The target, a MarR family DNA-binding transcriptional regulator from Megamonas, had this sequence: MLVPDTMRLGQLIYEINKKMIARQNNNLVSLGVTVQQALVIAYLDKSKDKKVTQRMIEIGLNNTNPTVTNIIKSMMSKNLIYKIQDKVDKRKYYLYLTPLGLSIASECAKRMEATDIAAYKNLTEEELKTLRVLLEKVEF

The starting design was a 65-residue minibinder: SLEDEFEKAFAEFKKALKKKQKEYDKAQEDGDDELTKKVAKEISELIESFAKIQKDFMRRLKALQ

Structure prediction before any mutation:
Amino acid sequence: MLVPDTMRLGQLIYEINKKMIARQNNNLVSLGVTVQQALVIAYLDKSKDKKVTQRMIEIGLNNTNPTVTNIIKSMMSKNLIYKIQDKVDKRKYYLYLTPLGLSIASECAKRMEATDIAAYKNLTEEELKTLRVLLEKVEF
Amino acid sequence: SLEDEFEKAFAEFKKALKKKQKEYDKAQEDGDDELTKKVAKEISELIESFAKIQKDFMRRLKALQ
């Protein structure tokens, strides 16, 4: 879809994000994961040296609502992750990749990066640097 | 042993997945859309099959505790 001339910048960013998510999901279909699940896999894969809670994932993915709970439930049902209760504090649970989750982690990362790179192929290096700087100035 | 059975199945799965991923990459590079779809389906089936083996292993391991 083309963005109308009168469309506000916020709507343009939203439409671009929707297209990127759809392309990311399409390129991950054969691995059996959505882009959000692949991001959790990447986070857990990079965090093997520490005990990861749901709260840490919420912070790391900048998502603090029930969405992360639903993502985790779906990943557990797909046998991609499991949780273990803390031996001392019974209210804490830690999340880990299953062998299946671990086995696809590098390919998830590779495909997400390839999709990202393809999206920017029509931009010069200078344009990409400027775009990053401008986007980082947006505050809420 | 239960663990030995799983380790063998996991090793076989990893080898098969690596082979199919190479086939997938080659098909995409060649622009062969039909082969790409076929191999993608084969990868999906391989993952689903191993997911069942892994689930069964975890169930059986828990039953020994």

The site centered on a nonpolar patch formed by the target's Leu31, Pro99 and Leu100. Beside it lay polar Ser30, Asn79 and Thr98, and a charged stretch of helix carrying Glu107, Lys110 and Arg111. The binder met this surface with two helices.

Each mutant was made from the best design so far, called the template, and compared with it. All structures and outcomes here came from computational predictions assessed at the interface, with nothing measured.

F10Y, applied to the starting design, yielded a binder predicted to be looser. Phe10, on the binder's first helix, had rested against the target's Pro99. Tyrosine keeps that ring and adds a hydroxyl, which can be costly to bury, but the mutant's placement was too uncertain to confirm this explanation.

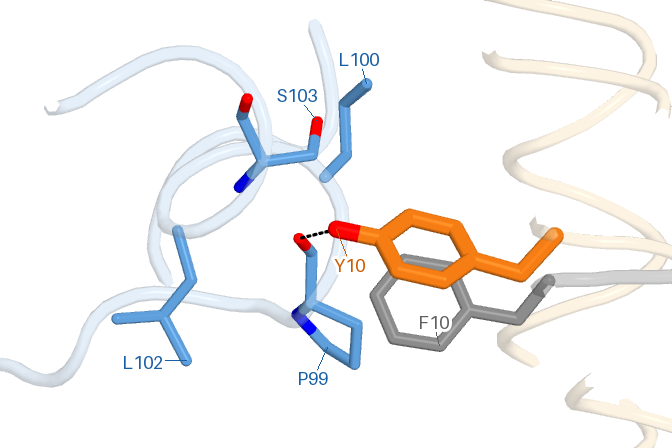
F10Y near target Pro99 and Leu100, with the old side chain in gray, the new one in orange and target residues in blue. Only one of the repeated predictions is pictured each time, with dashes for its possible hydrogen bonds; the description keeps to bonds found in a majority of the models.

With Q54D/M58L on the second helix, predicted affinity decreased sharply. The binder's Gln54 had hydrogen-bonded to target Thr98 and the backbone of Asn79 and Leu100, while Met58 only grazed Pro99. No reliable arrangement emerged for the mutant. Aspartate is shorter than glutamine and lacks its hydrogen-bond donor, a likely problem, though the edits were not separated.

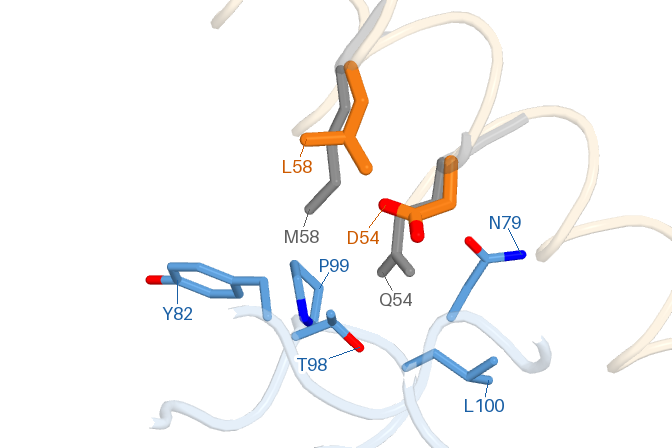
Q54D/M58L laid onto the template's pose, near target Asn79, Thr98, Pro99 and Leu100.

The interface after I43E was plausibly as stable as before. Ile43, on the binder's second helix, had just brushed target Ser30 and Arg111. Glutamate hydrogen-bonded to Ser30, lay against Leu31 and formed a salt bridge with Arg111, but the binder's Gln21 lost its own hydrogen bond to that arginine. Gains and losses may have canceled out, and the edit was not kept.

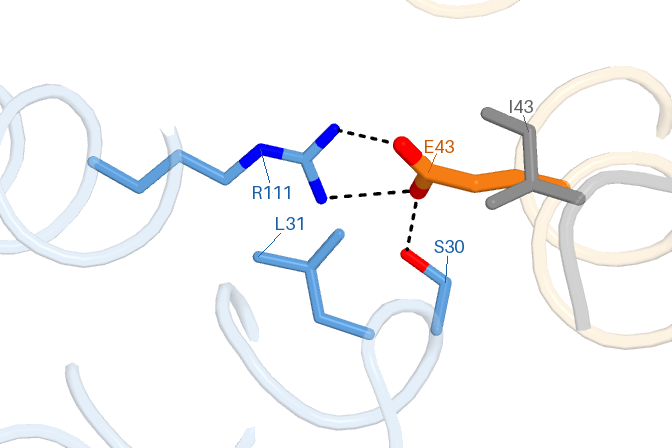
I43E beside target Ser30, Leu31 and Arg111.

F6L/I47V gave a looser binder in the prediction, with no trustworthy placement on the target. In the template, Phe6 on the first helix had touched target Pro99, and Ile47 on the second had spanned Leu31 and Leu100. Both replacements were nonpolar but smaller, so either could have left the patch less well covered.

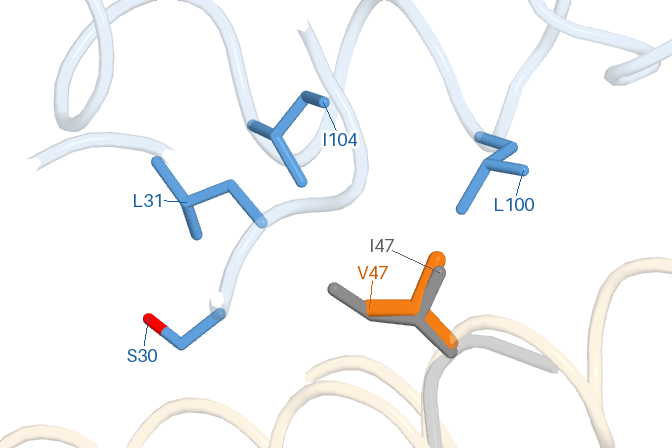
I47V laid onto the template's pose, near target Leu31 and Leu100.

For D25N/Q54R, computed affinity fell far below the template's. Asp25, on the binder's first helix, had formed a salt bridge with target Lys110 while sitting close to the like-charged Glu107. Asparagine would remove both attraction and repulsion, and a long, charged arginine might fit poorly where Gln54 had met the target backbone. The modelled complex was too uncertain to show either effect.

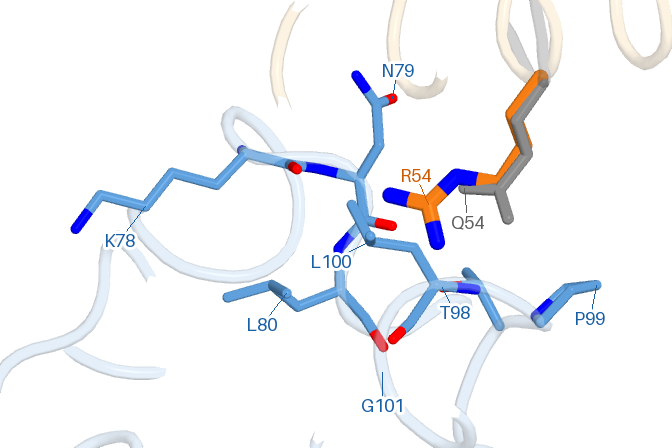
Q54R superimposed on the template's pose, with target Asn79, Thr98 and Leu100.

After L17M, the modelled interface was plausibly less stable. Leu17, on the binder's first helix, had made only glancing contact with target Ser103 and Ile104, and the more flexible methionine could not be placed with confidence. The contacts did not explain this loss.

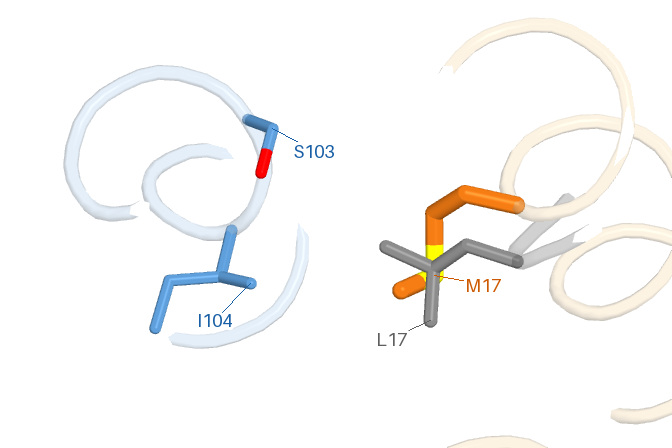
L17M next to target Ser103 and Ile104.

I47F produced a binder expected to hold the target more loosely. The binder's Ile47 had nestled against target Leu31 and Leu100, and the mutant had no dependable fit. Phenylalanine is also hydrophobic, so the result suggested that shape mattered here, with a broad ring perhaps too bulky for the space.

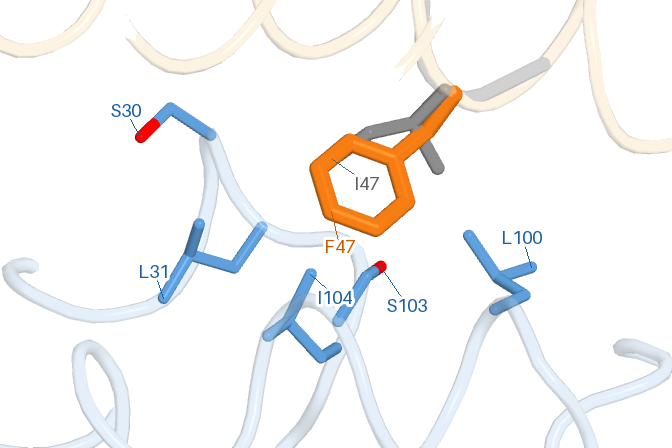
I47F laid onto the template's pose, among target Leu31, Leu100 and Ile104.

With F10V/I43L, predicted affinity decreased. Valine removed the binder ring that had covered target Pro99, while leucine reshaped a side chain at the fringe of target Ser30 and Arg111. Losing the ring seemed the likelier cost, but the edits came together and their new contacts were unresolved.

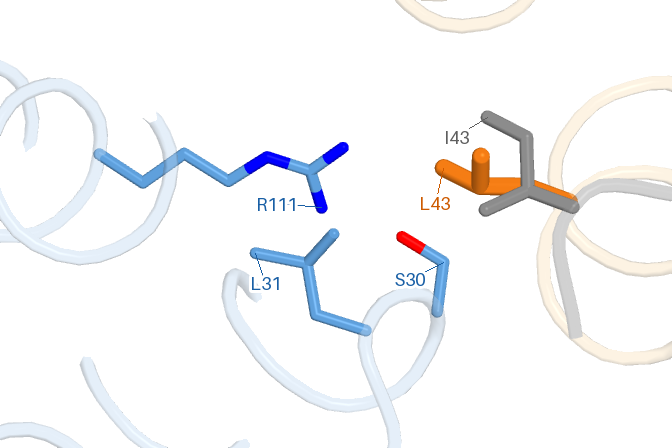
I43L near target Ser30, Leu31 and Arg111.

The interface after A40G was predicted to be far more stable. Position 40, on the binder's second helix, only skimmed target Ser30 as either alanine or glycine. The difference appeared a turn away, where the binder's Ser44 gained hydrogen bonding to the Ser30 backbone, including a backbone-to-backbone link. Glycine usually costs a helix some stability, but removing the methyl group may have let the chains approach more closely. This mutant became the template.

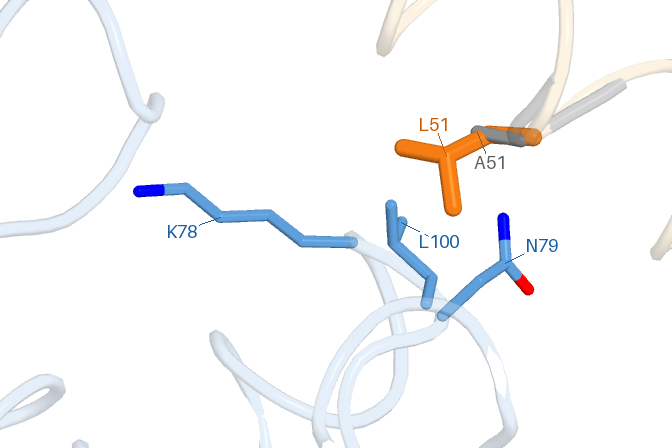
A51L is shown laid onto the earlier template's pose, near target Lys78, Asn79 and Leu100.

A51L, which preceded A40G and was made on the starting design, yielded a much looser predicted binder and was not kept. Ala51, on the binder's second helix, had lightly touched target Asn79 and Leu100. The mutant had no reliable placement, and leucine probably needed more room than that spot offered.

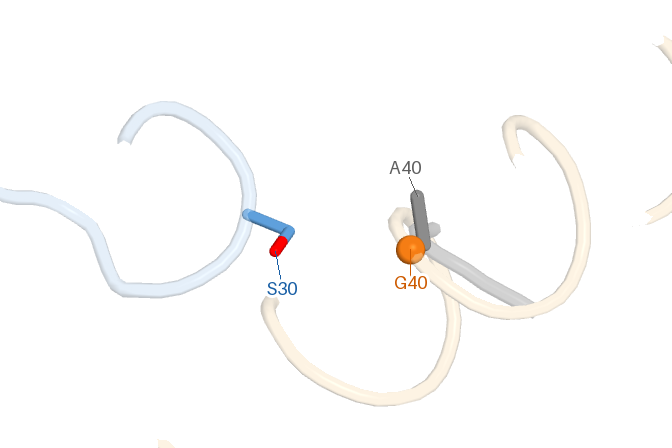
A40G beside target Ser30.

With I47V on the template carrying Gly40, computed affinity dropped steeply. This time the edit stood alone. Valine is just one carbon smaller than the isoleucine that had bridged target Leu31 and Leu100, yet no convincing complex remained. Together with I47F, this suggested a closely fitted space that tolerated neither shrinking nor added bulk.

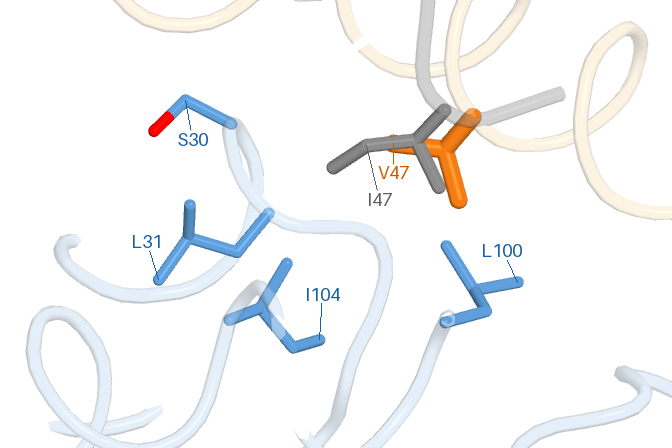
I47V among target Ser30, Leu31, Leu100 and Ile104.

Following I47A/Q54E, the modelled interface was far less stable, and its geometry was uncertain. Alanine removed most of the binder side chain that had reached target Leu31 and Leu100. Glutamate kept the length of Gln54 but could not donate a hydrogen bond to the target backbone. Either change could have accounted for the loss.

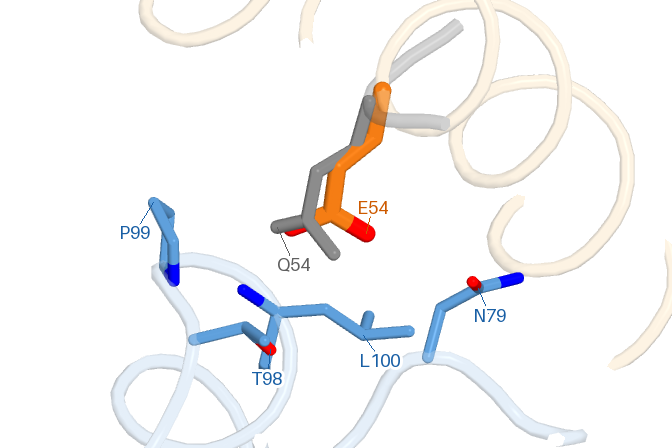
Q54E superimposed on the template's pose, near target Asn79, Thr98 and Leu100.

Y24P/I47L yielded a binder predicted to be much looser. Tyr24, on the binder's first helix, had lain against target Arg111, and proline both removed that ring and risked kinking the helix. Leucine kept the size of Ile47 but changed its branching beside the target's leucines. Without a credible structure or separate mutants, the effects could not be told apart.

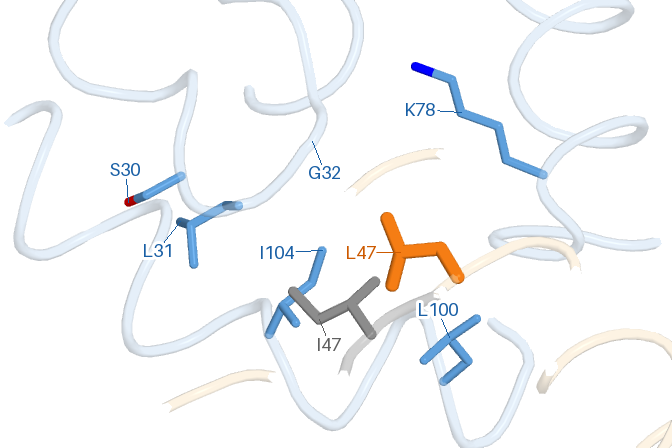
I47L near target Leu31, Leu100 and Ile104.

With F10Y/Q21F, predicted affinity increased greatly over the template's. The binder's Tyr10 still rested on target Pro99 and now also hydrogen-bonded to its backbone. Further along the first helix, Gln21 had touched target Glu107 and hydrogen-bonded to Arg111. Phe21 gave up that bond, stayed against Glu107 and reached Leu31, plausibly extending the nonpolar interface.

F10Y alone had hurt the starting design, so its hydroxyl may have paid off only in this setting, or Phe21 may have outweighed its cost. Q21F was never tried alone, leaving the credit unsettled. Both edits joined A40G in the template.

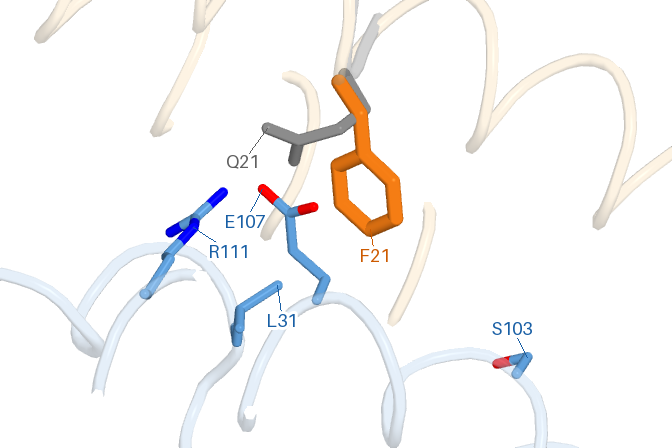
Q21F with target Leu31, Ser103, Glu107 and Arg111.

The computed interface after F13N/D25A was plausibly less stable. On the binder's first helix, Phe13 had covered target Leu100, whereas asparagine merely grazed Ser103. Ala25 made no lasting contact, ending both the salt bridge to target Lys110 and the like-charge pairing with Glu107. Elsewhere, binder Tyr10 lost its hydrogen bond to Pro99 and binder Leu17 its packing against Ser103. New contacts from binder Ile47 to Ile104 and binder Phe50 to Pro99 apparently did not compensate.

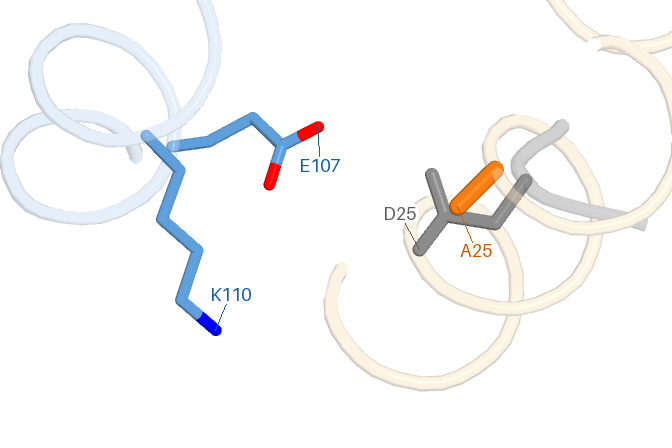
D25A beside target Glu107 and Lys110.

F21Y/Q54L gave a binder expected to be looser than the template. Tyr21 met target Leu31 and Glu107 just as phenylalanine had. Leu54 sat against target Thr98 and Pro99, but could not make glutamine's hydrogen bonds to Thr98 and the backbone of Asn79 and Leu100. Those missing bonds were the more evident explanation, although a cost from the tyrosine could not be excluded.

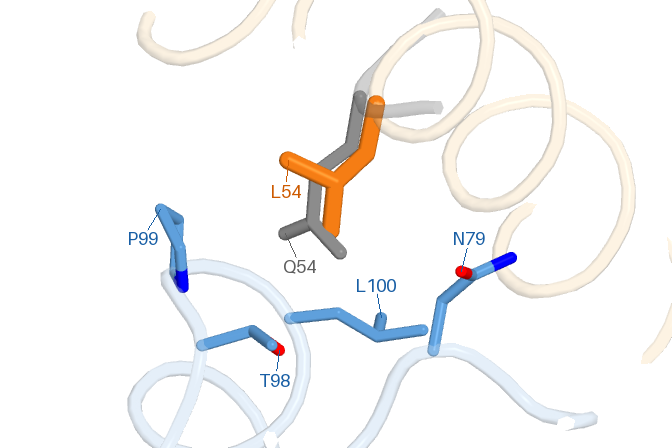
Q54L near target Asn79, Thr98, Pro99 and Leu100.

The best design overall carried F10Y/Q21F/A40G and was predicted to bind far better than the start, with a confidently modelled interface: SLEDEFEKAYAEFKKALKKKFKEYDKAQEDGDDELTKKVGKEISELIESFAKIQKDFMRRLKALQ

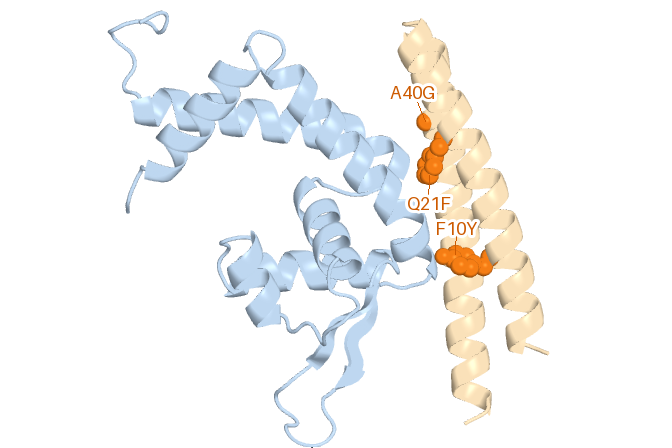
The whole final complex, with the target in pale blue, the binder in pale orange and the side chains changed by F10Y/Q21F/A40G as orange spheres.

Against this target, the predictions favored a binder that covered the nonpolar patch with well-fitted hydrophobic side chains. The binder's Phe6 and Tyr10 lay on target Pro99, its Phe13 and Phe50 on Leu100, and its Phe21 on Leu31 and Glu107, with Tyr10 and Phe21 supported only as a pair. Binder position 47 did best with isoleucine, as both valine and phenylalanine lost ground on their own.

Around that patch, the predictions favored hydrogen bonds to the target backbone, from binder Gln54 at one side and Ser44 at the other. Every mutant that replaced Gln54 fared worse, though each carried a second edit. Along the target's charged helix, the best design kept binder Tyr24 against Arg111 and Asp25 paired with Lys110, while an extra salt bridge from position 43 brought no net gain.

Small side chains were favored at two lightly touching binder positions, glycine at 40 and alanine at 51. The changes to avoid, on this computed evidence, were extra bulk at 51, resizing Ile47 and putting methionine at 17, and probably also giving up the Gln54 amide or the aromatic rings over the target's Pro99 and Leu100.